User: The target is a putative ArsR family transcriptional regulator from Actinomycetota: MSHADTTQPETQPEAPTPCCGGATRWLSVTDAAAHASRLAAIADPTRLQVMSIIANSPDGEVCACDFVEPLGKSQPTISHHLKVLAEAGIVEGDKRGRWVWYRLASGEVERLAATLTGVAGGEV
The starting minibinder is: SPDEEELREIFREIQQQKKNIAALYEEFAEEGGEMTPEKREMFDDAYDELYDLIREYEELRDRIA

This is the structural model for those sequences.
């Protein structure tokens, strides 16, 4: 009963002249939307500074209270930026007592860089 | 007592959050521009934190009363 296999279309569709070749042409709208959402989370001067402060900290983590002084922003503004980064999976929070400590999510900065390289490289 | 010290700490956090909200208003006044949904969310979150601190204070105060 499992012999009717060649009834699948075997023709290779002649799509529009492909700029990218093969069955994969360019980034799908779904993937583009997902990448754009993640990239939008880092597309802010303050959020890049937050990430940089964490990355350059001696222990790789920073208390939410310690961003106010170096950035000259109010604590609610800092908390907002941390929330945006955390919801996008860029940072991870660990509550210790009444404060949350933040670190960069393992491998996520590398994934963001790889996303840009893949988009810009043209070949998927 | 530890509970009384915790009440004092929560009270200090309430006062600090009031200052944080005031600072947020001043920060947006300096920036100018419109009240965006993002700015509204920041105020809402700051007030929610204040109300949570007040509730925590009242619950502890009532428990040791």
């Amino acid at each position: 009963m499992s012999h009717a296999d060649t009834t699948q279309p075997e023709t290779q569709p002649e799509a529009p002249t492909p700029c990218c070749g093969g069955a994969t042409r360019w980034l799908s709208v779904t993937d583009a939307a997902a990448h754009a959402s993640r990239l939008a989370a880092i597309a802010d001067p303050t959020r890049l500074q937050v990430m940089s402060i964490i990355a350059n900290s001696p222990d790789g983590e920073v208390c939410a209270c310690d961003f106010v002084e170096p950035l000259g922003k109010s604590q609610p503004t800092i908390s907002h930026h941390l929330k945006v980064l955390a919801e996008a999976g860029i940072v991870e929070g660990d509550k210790r007592g009444r404060w949350v400590w933040y670190r960069l999510a393992s491998g996520e900065v590398e994934r963001l860089a790889a996303t840009l390289t893949g988009v810009a490289g043209g070949e998927v | 007592s530890p509970d009384e010290e915790e009440l004092r700490e929560i009270f200090r956090e309430i006062q600090q959050q009031k200052k944080n909200i005031a600072a947020l208003y001043e920060e947006f006044a300096e920036e100018g521009g419109e009240m965006t949904p993002e700015k509204r969310e920041m105020f809402d979150d700051a007030y929610d934190e204040l109300y949570d601190l007040i509730r925590e204070y009242e619950e502890l105060r009532d428990r040791i009363a």
Where do they meet?

Expert: The target site comprises helical residues Arg47, Gln75, Pro76, Thr77, His80, His81 and Lys83, and loop residues Gly72, Lys73, Ser74 and Arg98. The binder faces it with two helices. All structures and binding outcomes here are computed, with no experiment behind them.

User: The opening round is Glu13→Asp, in binder helix 1. Glu13 packs against target Arg98 and forms a salt bridge with it. What happens?

Expert: Predicted affinity is essentially unchanged. The shorter aspartate loses the packing but keeps the bridge. The starting design remains the incumbent, the best so far.

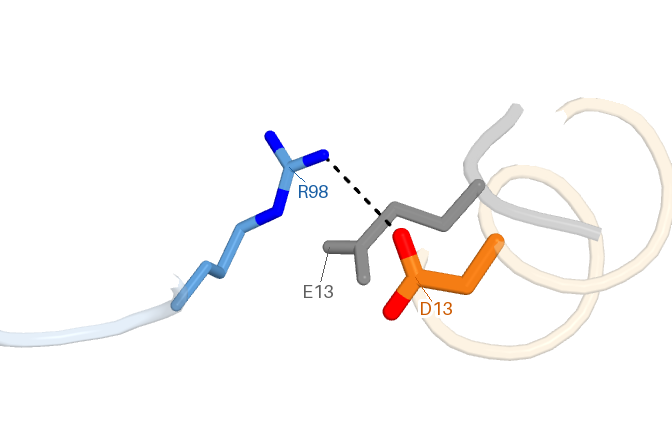
Glu13→Asp beside Arg98, with the old side chain gray, the new one orange and target residues blue. Dashes in these pictures mark polar contacts in a single prediction; the text goes by what most predictions agree on, which may be fewer bonds.

User: And Glu27→Arg? This helix 1 glutamate lies against target Lys73 and Thr77, and hydrogen-bonds to Thr77 and to Ser74, including its backbone.

Expert: Predicted affinity decreases sharply, and the binder has no reliable placement. Arginine probably cannot replace a carboxylate that accepts hydrogen bonds, and it brings positive charge near Lys73.

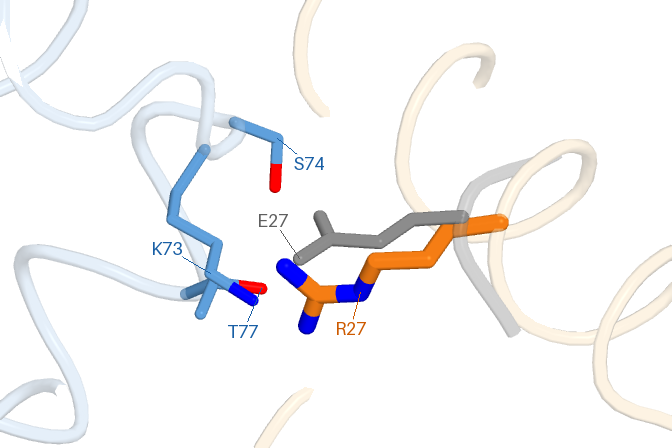
Glu27→Arg overlaid on the earlier pose, with target Lys73, Ser74 and Thr77.

User: What about Asn20→Ile/Glu27→Lys? Asn20, in helix 1, rests on target Pro76, while Glu27 holds Ser74 and Thr77.

Expert: Predicted affinity is far lower, with no dependable pose. Lysine plausibly shares arginine's problem, but either substitution could be responsible.

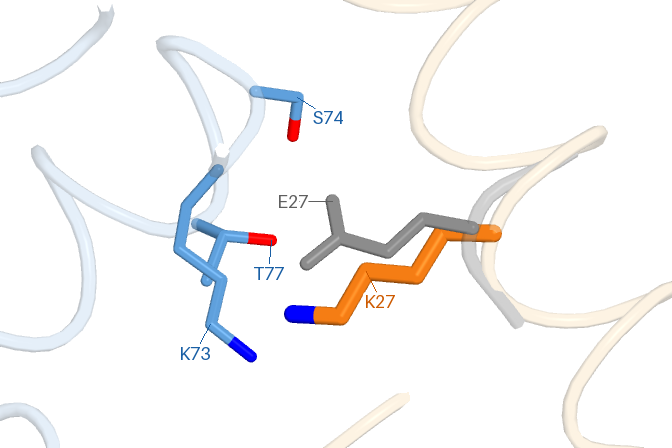
Glu27→Lys overlaid on the earlier pose, with target Lys73, Ser74 and Thr77.

User: Next is Glu9→Tyr/Asp45→Thr. Glu9 in helix 1 grazes target Arg98, and Asp45 in helix 2 pairs with target Lys83.

Expert: The pair is predicted to diminish binding. Tyr9 packs and hydrogen-bonds with Arg98, but Thr45 has no lasting contact and binder Glu13 loses its Arg98 bridge. Two lost charge pairs may outweigh the gain.

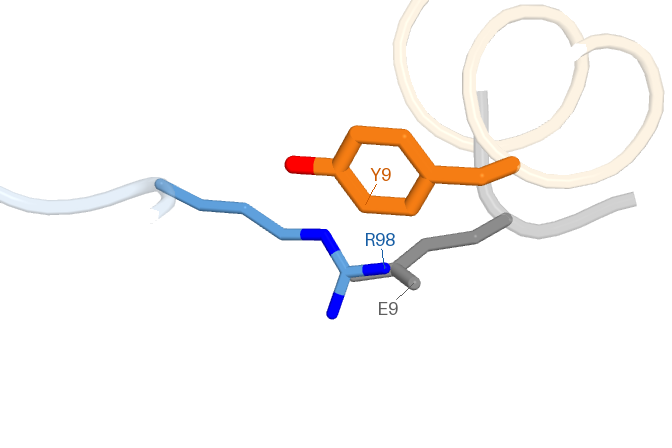
Glu9→Tyr beside target Arg98.

User: How does Leu24→Ile fare? This helix 1 leucine sits against target Pro76.

Expert: Predicted affinity decreases steeply, leaving the pose uncertain. Isoleucine branches next to the backbone, which may crowd this spot.

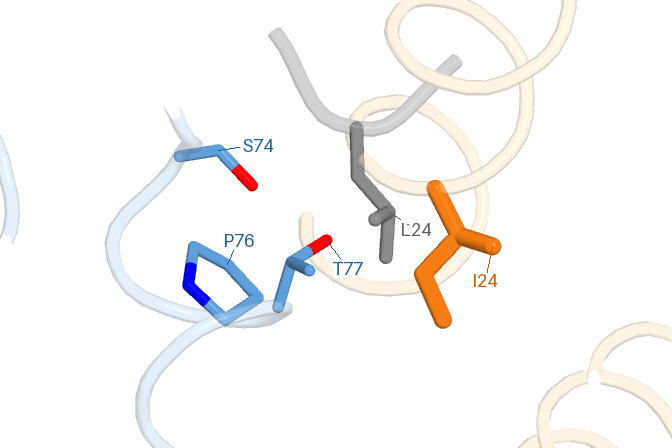
Leu24→Ile with target Ser74, Pro76 and Thr77.

User: And Lys39→Arg, in helix 2, where lysine makes no consistent target contact?

Expert: Predicted affinity increases, giving a new incumbent. Arg39 hydrogen-bonds to target Thr77, and binder Glu27 gains packing against Ser74. The guanidinium group likely reaches the threonine hydroxyl more readily than lysine's amine.

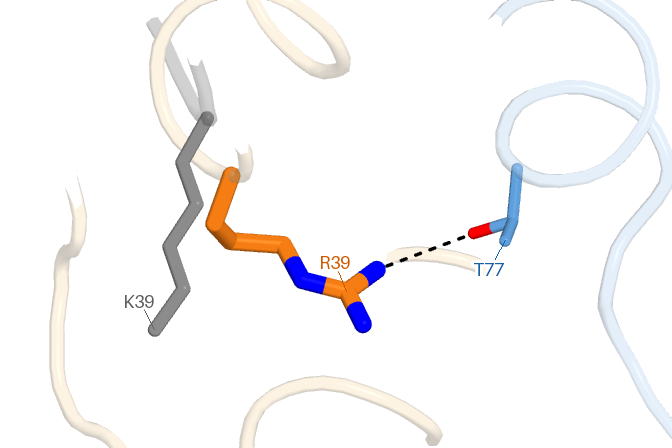
Lys39→Arg beside target Thr77.

User: What does Asn20→Val do, given that Asn20 leans on target Pro76?

Expert: It is predicted to diminish binding greatly, and no trustworthy pose emerges. Like the earlier isoleucine, valine is nonpolar and branches near the backbone; either property may fit poorly here.

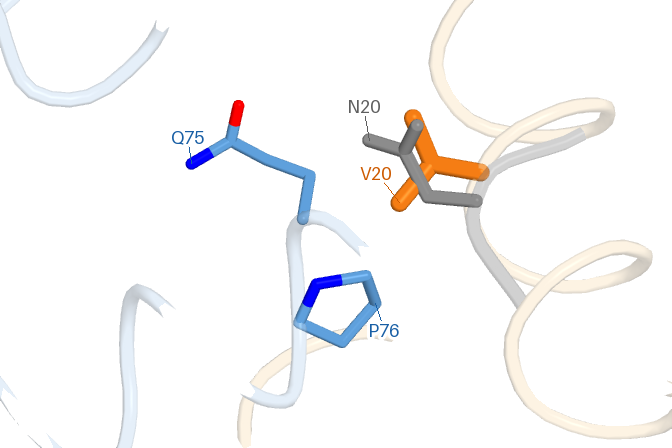
Asn20→Val with target Gln75 and Pro76.

User: Now Ile10→Val/Glu13→Ala, both in helix 1. In the incumbent, neither touches the target steadily.

Expert: Predicted affinity is higher, and both substitutions are carried forward. Val10 and Ala13 only brush target Arg98, so the contacts don't explain the gain, and neither earns individual credit.

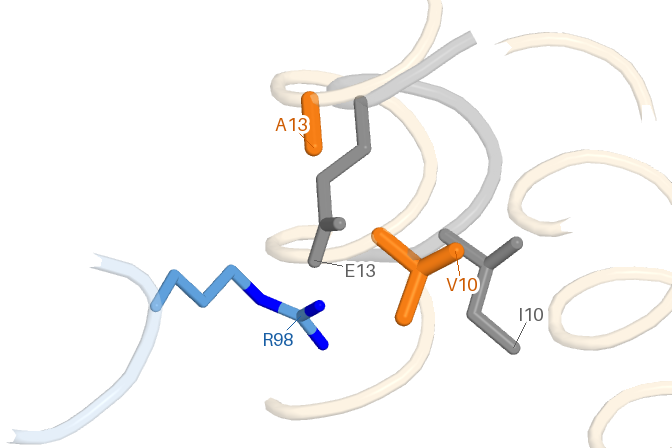
Ile10→Val/Glu13→Ala near target Arg98.

User: Ala23, in helix 1, just grazes target Ser74. What comes of Ala23→Asp?

Expert: Predicted affinity holds level, so the incumbent stays. Aspartate's contact is equally faint, suggesting a peripheral position.

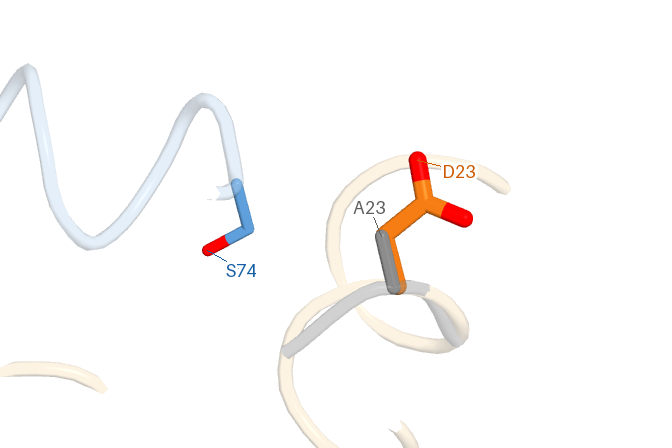
Ala23→Asp near target Ser74.

User: What about Glu27→Gln? Glu27 now packs against target Lys73 and Ser74, and hydrogen-bonds to Ser74 and Thr77.

Expert: Predicted affinity is much lower. Glutamine keeps the hydrogen bonds, including the one to Ser74's backbone, but loses the packing. Together with the arginine and lysine variants, this suggests the negative charge matters, perhaps by strengthening those bonds and complementing Lys73.

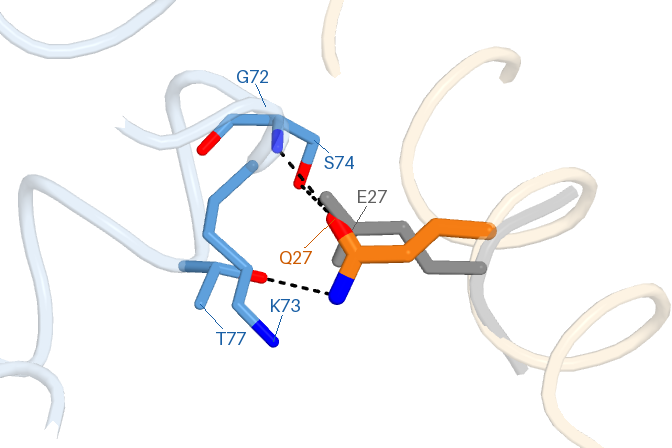
Glu27→Gln with target Gly72, Lys73, Ser74 and Thr77.

User: Then comes Leu24→Ala/Met42→Ile. Leu24 touches target Pro76, and Met42 in helix 2 lies against Thr77 and His80.

Expert: This combination is predicted to boost binding and becomes the incumbent. Ala24 still meets Pro76, while Ile42 spans Pro76, Thr77 and His80. The helices may fit more snugly around the proline, though the two contributions cannot be separated.

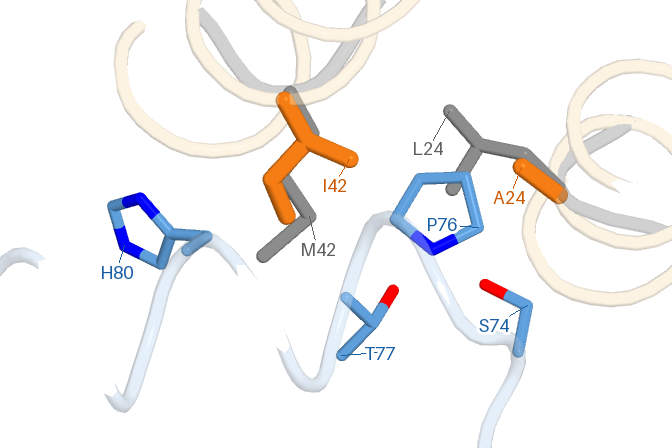
Leu24→Ala/Met42→Ile with target Ser74, Pro76, Thr77 and His80.

User: And Glu38→Lys, in helix 2? Glu38 forms a salt bridge with target Arg47, and packs and hydrogen-bonds with His80.

Expert: Predicted affinity decreases. Lysine finds target Asp44 and still lies against His80, but that new salt bridge apparently cannot replace both the Arg47 bridge and the hydrogen bond.

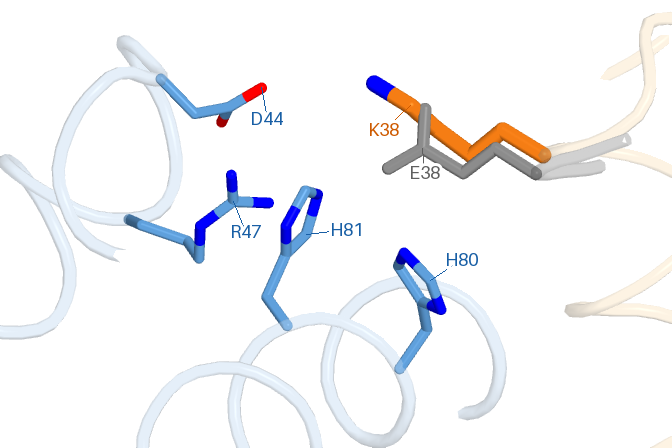
Glu38→Lys with target Asp44, Arg47, His80 and His81.

User: Val10 makes only glancing contact with target Arg98. Does Val10→Thr matter?

Expert: Predicted affinity stays about the same, and Val10 remains. Threonine hydrogen-bonds to Arg98, but that bond may merely replace one to water.

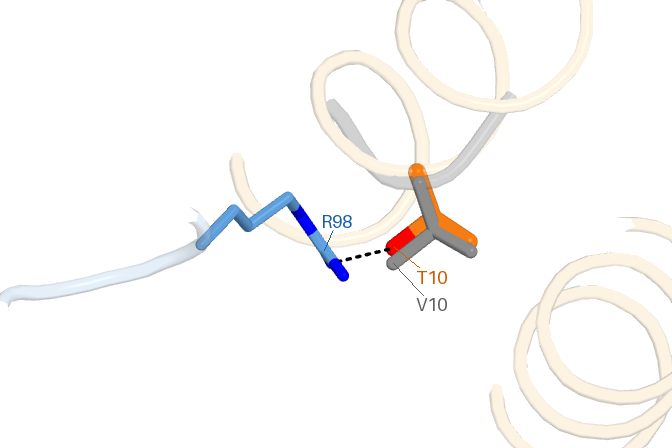
Val10→Thr beside target Arg98.

User: What about Ile42→His, where isoleucine covers target Pro76, Thr77 and His80?

Expert: Predicted affinity is drastically lower, and the binder's placement becomes unreliable. A flat, polar ring probably suits this patch less well than nonpolar methionine or isoleucine.

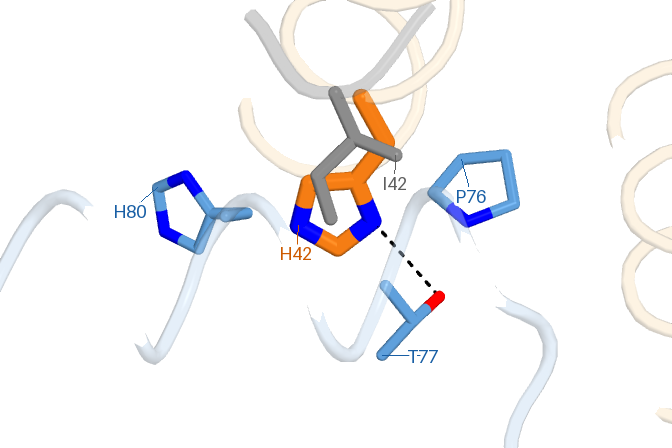
Ile42→His with target Pro76, Thr77 and His80.

User: Glu41, in helix 2, pairs with target Lys83. How does Glu41→Phe compare?

Expert: Predicted affinity decreases. The ring packs against target His80, but the salt bridge goes, as do binder Arg39's bond to Thr77 and Glu27's packing on Ser74. The bulk may shift the binder.

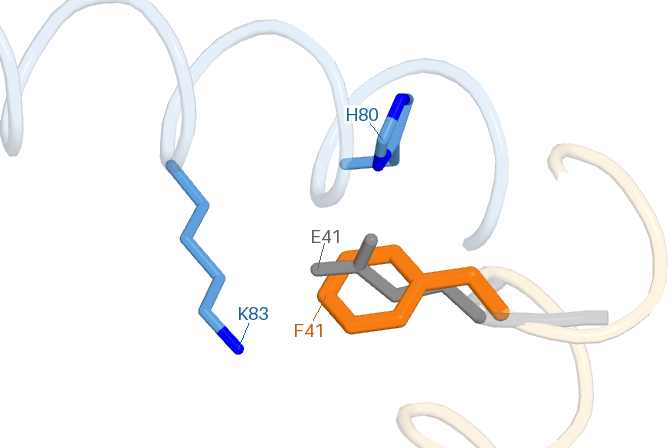
Glu41→Phe with target His80 and Lys83.

User: And Tyr51→Asn, at a helix 2 position without steady target contact?

Expert: Predicted affinity is effectively unchanged, and Tyr51 stays. Asparagine makes no regular contact either, which likely explains the indifference.

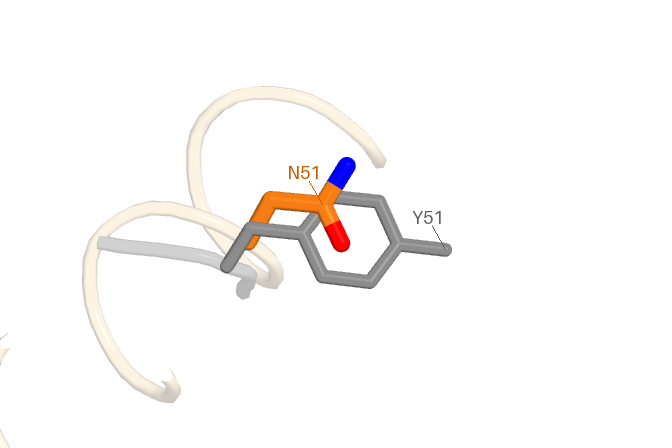
Tyr51→Asn, with no target residue close enough to draw.

User: Consider Glu31→Pro/Glu56→Ser. Glu31 in helix 1 forms a salt bridge with target Lys73, and Glu56 in helix 2 forms one with Arg98.

Expert: Predicted affinity is lower. Neither replacement holds a target contact, and binder Arg39 loses its bond to Thr77. The missing bridges are a likely cause, and proline may also distort the helix.

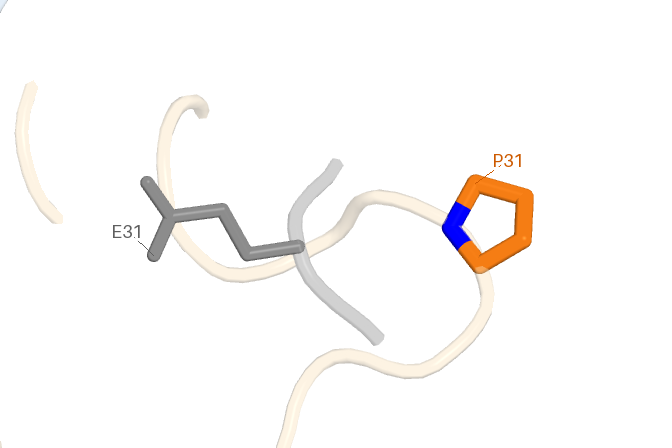
Glu31→Pro, with the old binder overlaid on the new pose and no target residue close enough to draw.

User: Which design is best overall?

Expert: The incumbent carrying Ile10→Val/Glu13→Ala/Leu24→Ala/Lys39→Arg/Met42→Ile. Its predicted affinity is far higher than the starting design's, and its interface is modelled with confidence.
Its sequence is: SPDEEELREVFRAIQQQKKNIAAAYEEFAEEGGEMTPERREIFDDAYDELYDLIREYEELRDRIA

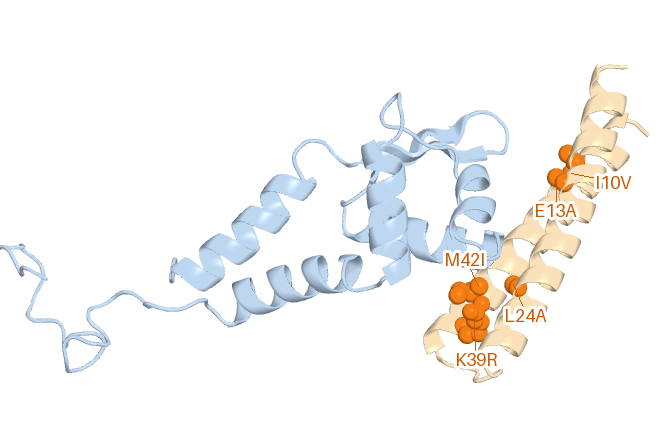
The final complex, target pale blue and binder pale orange, with side chains that differ from the start as orange spheres.

User: So what does this target want from a binder?

Expert: The predictions favor close packing around target Pro76, Thr77 and His80, supplied by binder Asn20, Ala46 and the pairing of small Ala24 with nonpolar Ile42. They also favor glutamate at binder position 27 to hold target Ser74 and Thr77, and arginine at 39 for another bond to Thr77.

Around that center, acidic binder residues meet the target's positive charges: Glu38 with Arg47, Glu41 and Asp45 with Lys83, Glu31 with Lys73, and Glu56 with Arg98. The evidence is clearest for Glu38 and Glu41, each tested alone.

The predictions disfavor neutralizing or reversing the charge at binder position 27, and placing valine at 20, isoleucine at 24, lysine at 38, phenylalanine at 41 or histidine at 42. Positions 10, 13, 23 and 51 appear more forgiving.